# Shaping a minibinder against an abasic site processing protein

Our target, an abasic site processing protein from Betaproteobacteria: MCGRYDLSESPAAIRAHFNVPSVAPFSPSHDVRPTEHAPIIRINPLSMKRESTVARWGLVPSWAKDLKFGARCINARIETLASVAAYRAAYRNRRCLVPASAFFEWSGPSGRRTKWRIRPWDQPLFGLAGLWERWIDPHSGQPVETYAIVTTPANGTLADLHDRMPVIVTPGRYEDWLDPSCMQVNFFVPVDEAGLKIELG

Our starting binder, 76 residues long: KKVELNLKDVGDDWHKYYPSYESLQELYEIIYGYLKEFPEMLEDQLEGIEESDELTDGEKEMLKKLFNVAYKKIQQ

Folding the sequences together gives this model.
């Protein structure tokens, strides 16, 4: 499970890298966790322009009756997300990028786990593939926007550490990922291990 | 630790809604994990599924079945 990542890059860096007009204020974190709010990049459904907005990690499907359902929906597996009732509507219509400076994985036995910080070489900022939902809290009537990170089987040396990794979208592919009509599965081939920096973190 | 869905509990028509056992099993694990912590929310979730504008009637019935199967398993 990919349950922690680093977003230490500035709003200005995010704005420039993802080519969005502005980045809403957020609390920078070297350790983003489920239930926390973080920036996502999406196509605004009304303007049809790329934007940055803040959403809560832990996707809540529209049919769910409380926010706590999202605790089970932090990662969407690329193998199944097109059909799983929690994710398939978002995969069809509500894709996003999740800005990250690195992601974390743990290896080793319980009580003696090693923390690894993982990122593409020479990319201080990159986009993870994500899905988002706009959920209306049935008690308050207030909208809550939530997201999940798309995962794939890990490969190379990373597979020796952990069996899953987030899907990293290269900048040349951001537009295709965000486009709901683009269904090419080869976007989701894991990044070659030679393209990842894996360090104690 | 990992709970397995017994296909006898969902009947033969699950293939109409899910292309693979793996996708059905993944959804079941999500539902089971939620209900294990919040079993009192079953009726609310069944209502939310029924009220959905995103789901077809067949999809509603299959999703509600997964919730009921998970709940029954938790009570064992």
């Amino acid at each position: 499970m990919c349950g922690r990542y680093d977003l230490s890059e500035s709003p200005a860096a995010i704005r420039a890298h993802f080519n969005v007009p502005s980045v809403a204020p957020f609390s920078p974190s070297h350790d983003v966790r489920p239930t926390e709010h973080a920036p996502i990049i999406r196509i605004n459904p009304l303007s049809m322009k790329r934007e940055s907005t803040v959403a809560r990690w832990g996707l809540v499907p529209s049919w769910a009756k409380d926010l706590k359902f999202g605790a089970r929906c932090i990662n969407a597996r690329i193998e199944t997300l097109a059909s799983v009732a929690a994710y398939r509507a978002a995969y069809r219509n509500r894709r996003c990028l999740v800005p990250a400076s690195a992601f974390f994985e743990w290896s080793g036995p319980s009580g003696r786990r090693t923390k690894w910080r993982i990122r593409p070489w020479d990319q201080p900022l990159f986009g993870l593939a994500g899905l988002w939902e706009r959920w209306i809290d049935p008690h308050s009537g207030q909208p809550v926007e939530t997201y999940a990170i798309v995962t794939t089987p890990a490969n190379g040396t990373l597979a020796d550490l952990h069996d899953r990794m987030p899907v990293i979208v290269t900048p040349g592919r951001y537009e295709d990922w965000l486009d709901p009509s683009c269904m090419q599965v080869n976007f989701f081939v894991p990044v070659d291990e030679a393209g990842l920096k894996i360090e104690l973190g | 630790k990992k709970v397995e869905l017994n296909l006898k509990d969902v009947g033969d028509d699950w293939h109409k809604y899910y292309p693979s056992y793996e996708s059905l099993q993944e959804l079941y694990e999500i539902i089971y994990g939620y209900l294990k912590e919040f079993p009192e929310m079953l009726e609310d979730q069944l209502e939310g599924i029924e009220e959905s504008d995103e789901l077809t009637d067949g999809e509603k019935e299959m999703l509600k079945k997964l919730f009921n199967v998970a709940y029954k398993k938790i009570q064992q």

Let's walk across the site. One target loop presents Ser62, Trp63, Lys65 and Asp66, then leads into a helix carrying Lys68 and Phe69. A second stretch of the target runs from Arg77 through Thr80, Ser83, Val84 and Ala85 to Arg88.

The binder's first helix spans both stretches. Its second lies along the target's Lys65, and the following loop and third helix meet the target's Trp63 and Arg88.

All structures and effects on binding here are computed, not measured, and may be mistaken. Each variant is made from the best design so far, the parent, and compared with it.

## The second helix and the target's Lys65

We begin with D44E. The binder's Asp44, in the second helix, rests against the target's Lys65. This edit is expected to enhance affinity. Glu44 keeps that contact and adds a hydrogen bond to the target's His139, although the binder's Glu26 loses its salt bridge to target Arg77. The extra reach of the side chain may be what helps. We carry D44E forward.

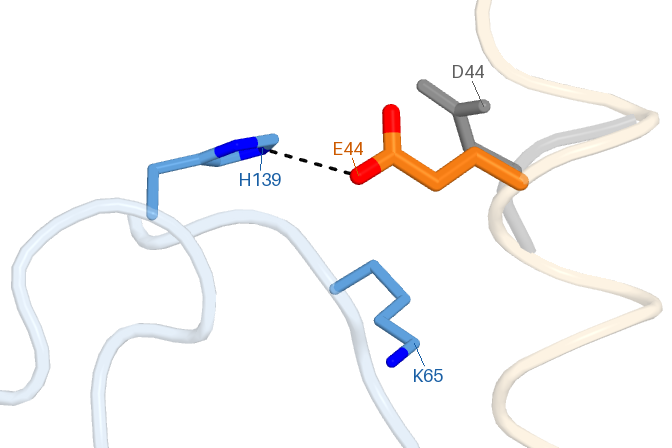
D44E beside the target's Lys65 and His139, with the old side chain in gray, the new one in orange and target residues in blue. Throughout, dashed lines are the polar contacts of just the one model drawn; the text follows the consensus of the predictions, so the two can differ.

Now take E44D together with E51R. Both sit in the second helix, where Glu44 touches the target's Lys65 and His139, and Glu51 forms a salt bridge with that same lysine. The variant ranks about the same, so the parent stays. The His139 bond goes and Arg51 finds no lasting partner, but binder Glu26 regains its salt bridge and binder Ile49 meets the target's Trp63. Gains may offset losses, though we can't separate the two edits.

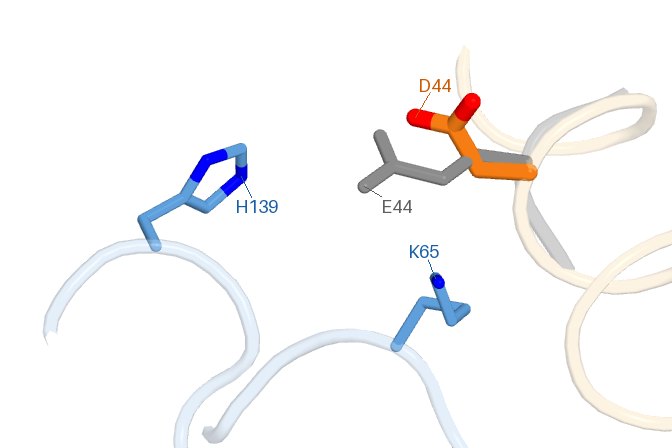
E44D, one edit of the pair, with the target's Lys65 and His139.

What about Q45W? The binder's Gln45 lies against the target's Lys65 and hydrogen bonds to its backbone. Tryptophan is predicted to weaken binding. Its ring touches the target's Trp63, Ala64, Lys65 and Phe69, but the backbone bond disappears, and the binder's Leu27, Met41 and Glu44 lose contacts while others form along the first helix. The bulk probably shifts the fit, and the added surface doesn't pay for what is lost.

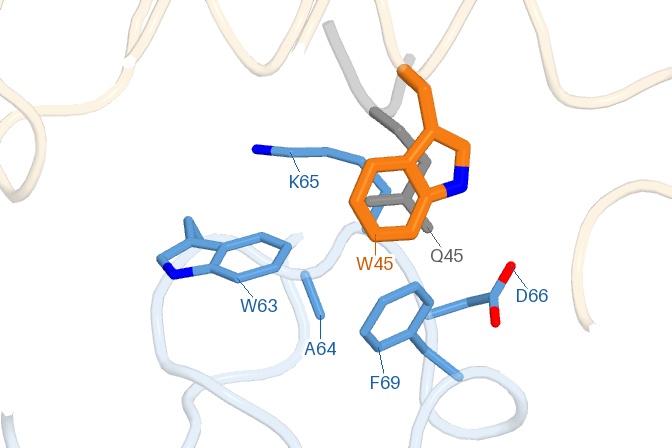
Q45W among the target's Trp63, Ala64, Lys65, Asp66 and Phe69.

## The first helix and its flanking loops

In the first helix we have L27N, which replaces a leucine lying against the target's Val84. This variant ranks better. Asn27 still touches Val84 and also hydrogen bonds to the target backbone at Ser83 and Ala85. Elsewhere, binder Ser23 bonds to target Ser83, and binder Glu26 and Ile49 meet target Val84 and Trp63, respectively.

The likely lesson is that a hydrophobic side chain can be flanked by backbone groups in need of partners, and a small amide can satisfy them while keeping the contact. L27N joins the parent.

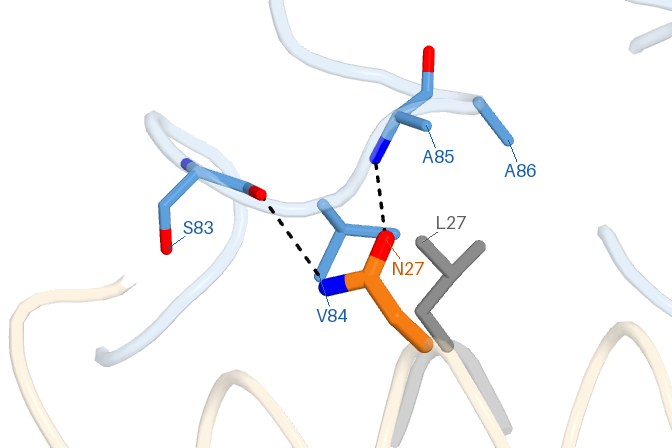
L27N with the target's Ser83, Val84, Ala85 and Ala86.

In the loop before this helix, P19E replaces a proline that leans on the target's Ser83. The edit is expected to hurt. Glu19 does form a hydrogen bond to that serine, so the contacts alone don't explain the result. Perhaps proline's rigid ring holds the loop in a useful shape.

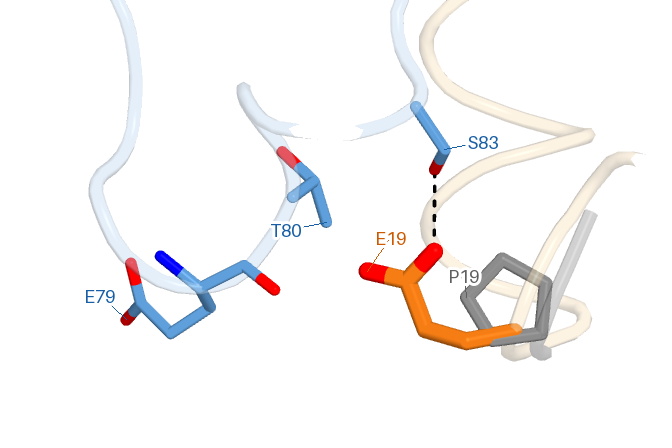
P19E near the target's Glu79, Thr80 and Ser83.

In the loop after the helix comes F38Y, where the binder's Phe38 sits against the target's Lys68. Predicted binding is essentially unchanged. Tyr38 makes the same contact, and its hydroxyl apparently adds nothing. The parent keeps phenylalanine.

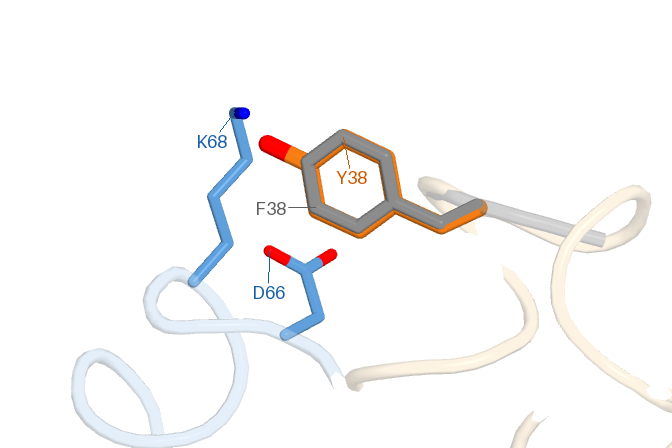
F38Y alongside the target's Asp66 and Lys68.

The next variant spans the first and second helices, with S23D and Q45A. The binder's Ser23 hydrogen bonds to the target's Ser83, while its Gln45 touches target Ala64 and Lys65 and bonds to the lysine's backbone. Together the edits are expected to reduce affinity. Asp23 keeps the serine bond and touches target Thr80, but Ala45 has no stable contact. We might suspect the missing glutamine, although this pair doesn't isolate it.

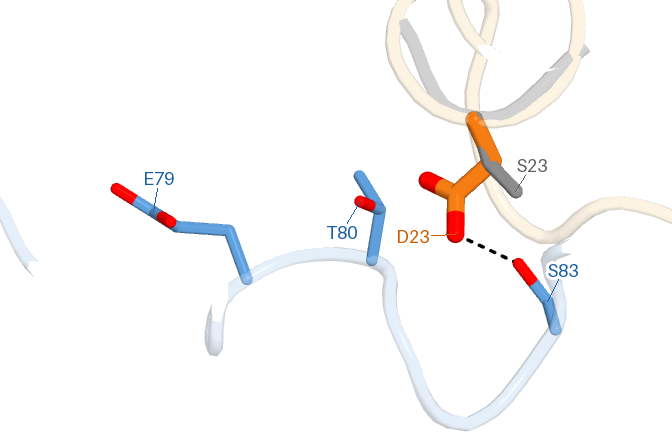
S23D, one edit of the pair, facing the target's Glu79, Thr80 and Ser83.

## Along the target's Trp63 and Lys65

Here is Q45D alone, again replacing the glutamine that lies along the target's Ala64 and Lys65. It ranks worse. Asp45 still bonds to the Lys65 backbone, but the close packing is gone, and binder Tyr34 loses its hydrogen bond to target Asp66. Taken with tryptophan and alanine, this suggests that glutamine has the length and polarity to pack and bond at once.

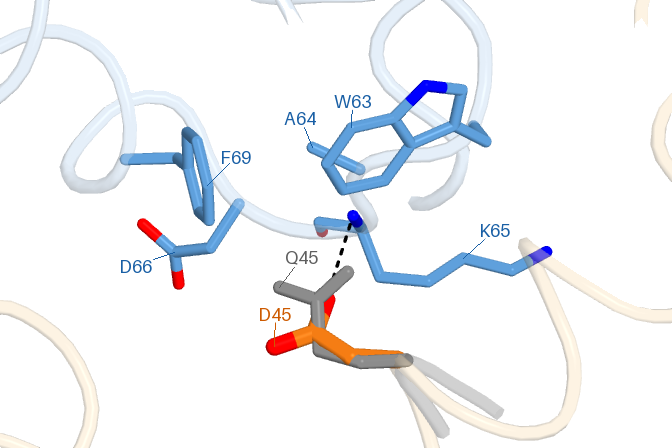
Q45D with the target's Trp63, Ala64, Lys65, Asp66 and Phe69.

Move to the loop after the second helix, for S52R. The binder's Ser52 only grazes the target's Trp63. Arginine is predicted to weaken binding sharply. Arg52 lies on Trp63 and bonds to the backbone of target Ser62, while binder Glu54 loses its salt bridge to target Arg94. A long, positive side chain may disturb the way its neighbors sit.

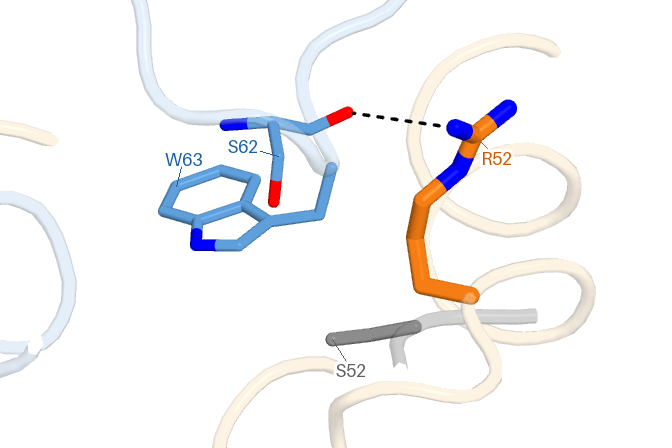
S52R next to the target's Ser62 and Trp63.

Back in the second helix, consider E44L. In this parent, Glu44 touches the target's Lys65 but no longer shows the bond to target His139. Leucine is expected neither to help nor to hurt, and isn't kept. It touches Lys65 too, which suggests that contact with the lysine matters more here than negative charge.

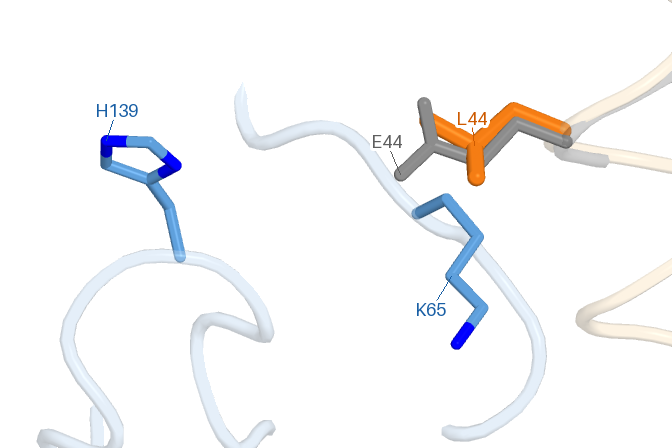
E44L with the target's Lys65 and His139.

L63F takes us to the third helix, where the binder's Leu63 contacts the target's Trp63 and Ala85. The variant ranks level with the parent, which stays. Phe63 reaches the same partners, but binder Leu55 and Phe67 lose touch with Trp63. The larger ring seems to take over contact that its neighbors already supply.

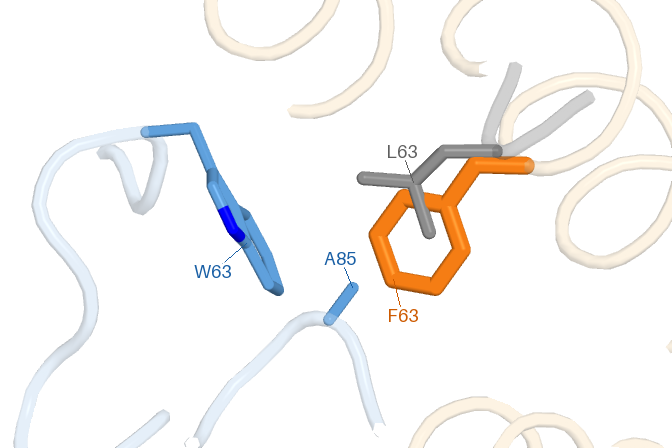
L63F against the target's Trp63 and Ala85.

Now G48D, in the second helix. The binder's Gly48 makes only glancing contact with the target's Trp63 and Lys65. This edit is expected to reduce affinity greatly. Asp48 presses on Lys65 and forms a salt bridge with it, but binder Glu51 loses its own bridge to that lysine, and binder Asn27 slips off target Val84. So one salt bridge merely replaces another, and there may be too little room for the side chain.

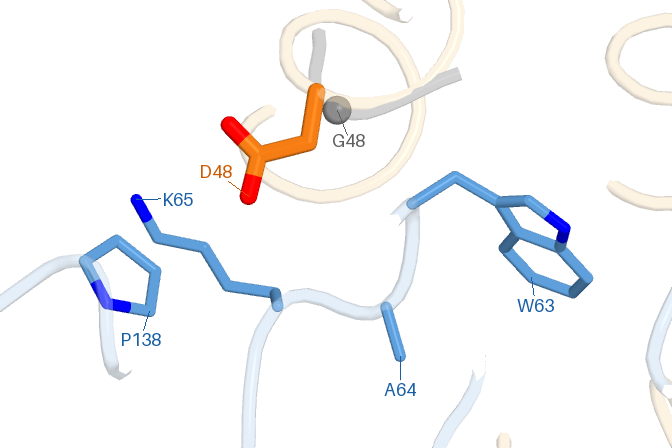
G48D amid the target's Trp63, Ala64, Lys65 and Pro138.

With S52Q, an uncharged amide replaces the loop serine that brushes the target's Trp63. The variant ranks far worse. Gln52 lies against Trp63 and bonds to target Ser62, while the binder's Leu55 and Glu54 lose those very contacts. Both arginine and glutamine gain contacts at their neighbors' expense, which points to size more than charge.

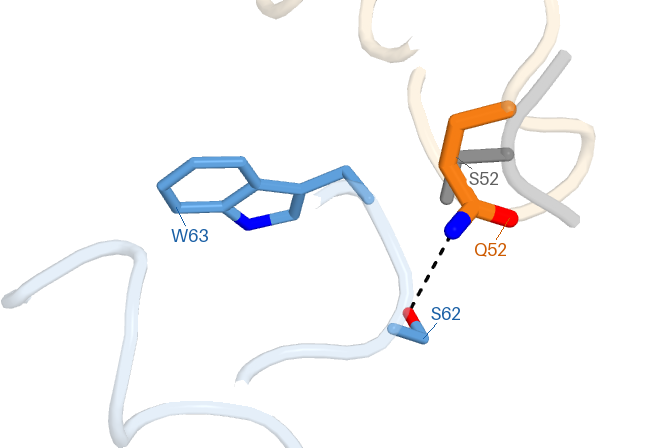
S52Q beside the target's Ser62 and Trp63.

## Across the site, from the target's Lys65 to its Arg88

We turn to a pair of loop edits, F38S and L55F. The binder's Phe38 rests on the target's Lys68, and its Leu55 on the target's Trp63. The pair is predicted to strengthen binding, and both edits enter the parent.

Ser38 hardly reaches Lys68, whereas Phe55 spans the target's Trp63, Ala85 and Arg88. Among other shifts, binder Glu22 gains a salt bridge to target Arg77, though near the like-charged target Glu79, and binder Glu54 lets go of target Ser62 and Arg94. Broader aromatic packing is a plausible reason for the gain, but neither edit is tested alone, so the credit belongs to the pair.

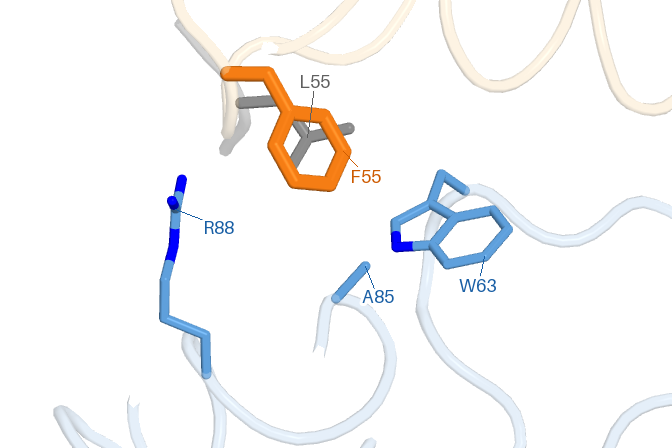
L55F, one edit of the pair, with the target's Trp63, Ala85 and Arg88.

E26D shortens an acid in the first helix. The binder's Glu26 touches the target's Arg77 and Val84, with a salt bridge to the arginine and a hydrogen bond to target Thr80. Expected affinity hardly moves, and the parent stands. Asp26 keeps both polar links and now rests on Thr80, so those links probably matter more than length.

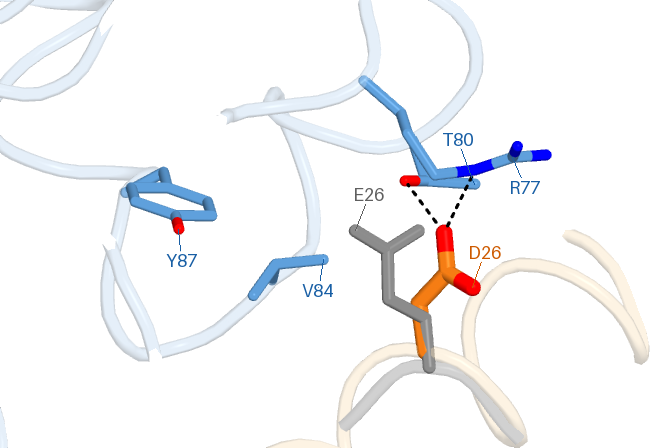
E26D among the target's Arg77, Thr80, Val84 and Tyr87.

What if the charge is reversed, with E44K? The binder's Glu44 still lies against the target's Lys65. This variant ranks about the same and isn't carried forward. Lys44 holds the contact despite the like charges. Glutamate, leucine and lysine all serve, perhaps because each offers more hydrocarbon than aspartate does.

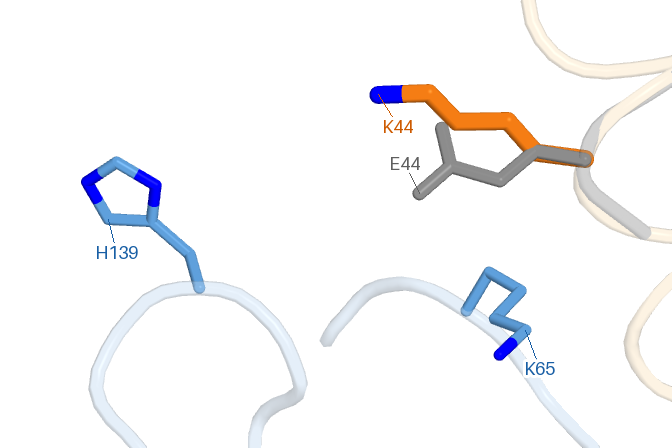
E44K near the target's Lys65 and His139.

Then we have E54Q with F67M. The binder's loop residue Glu54 touches target Ala89 and makes a backbone hydrogen bond with target Arg88, while Phe67, in its third helix, touches target Trp63. Binding is predicted to stay much the same, so the parent remains. Gln54 keeps the backbone bond and adds a bond to target Ser62, Met67 has no consistent partner, and binder Ser38 bonds to target Lys68. Polar gains may balance the lost packing.

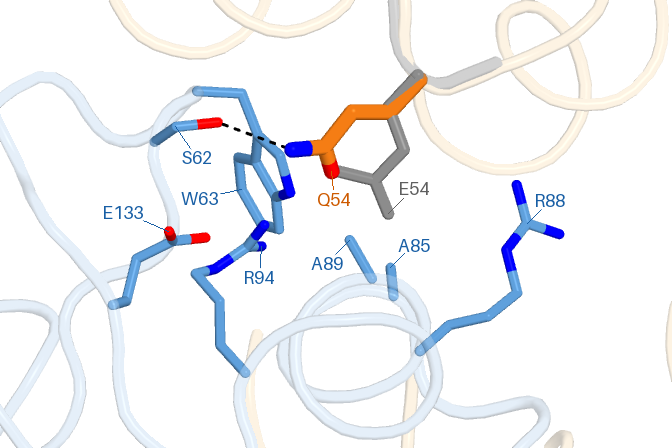
E54Q, one edit of the pair, with the target's Ser62, Trp63, Ala85, Arg88, Ala89, Arg94 and Glu133.

## The interface as a whole

The best design carries L27N, F38S, D44E and L55F. It ranks far better than the start, and its interface is predicted with confidence.

Here is its sequence: KKVELNLKDVGDDWHKYYPSYESLQENYEIIYGYLKESPEMLEEQLEGIEESDEFTDGEKEMLKKLFNVAYKKIQQ

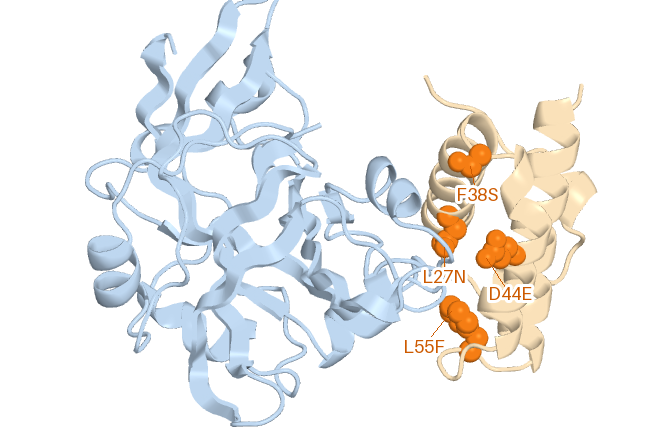
The final complex, with the target in pale blue, the binder in pale orange and side chains that differ from the start as orange spheres.

So what does this target want? On the binder's first helix, the predictions favor asparagine at 27, bonding to the backbone around target Val84, and accept either acid at 26 facing target Arg77 and Thr80. Just before the helix, proline at 19 is preferred to glutamate. The binder's Ile30 and Tyr34 cover target Phe69, though no edit tests them.

Along the target's Lys65, the predictions favor glutamine at binder position 45 and apparently something larger than aspartate at 44, whatever its charge. Around the target's Trp63 and Ala85, the best design places hydrophobic side chains at 49, 55, 63 and 67, with Phe55 favored in combination with Ser38.

The predictions argue against replacing the binder's Gln45, putting aspartate in place of its Gly48, or lengthening its Ser52. At these positions, new contacts tend to come at the cost of those the binder already makes.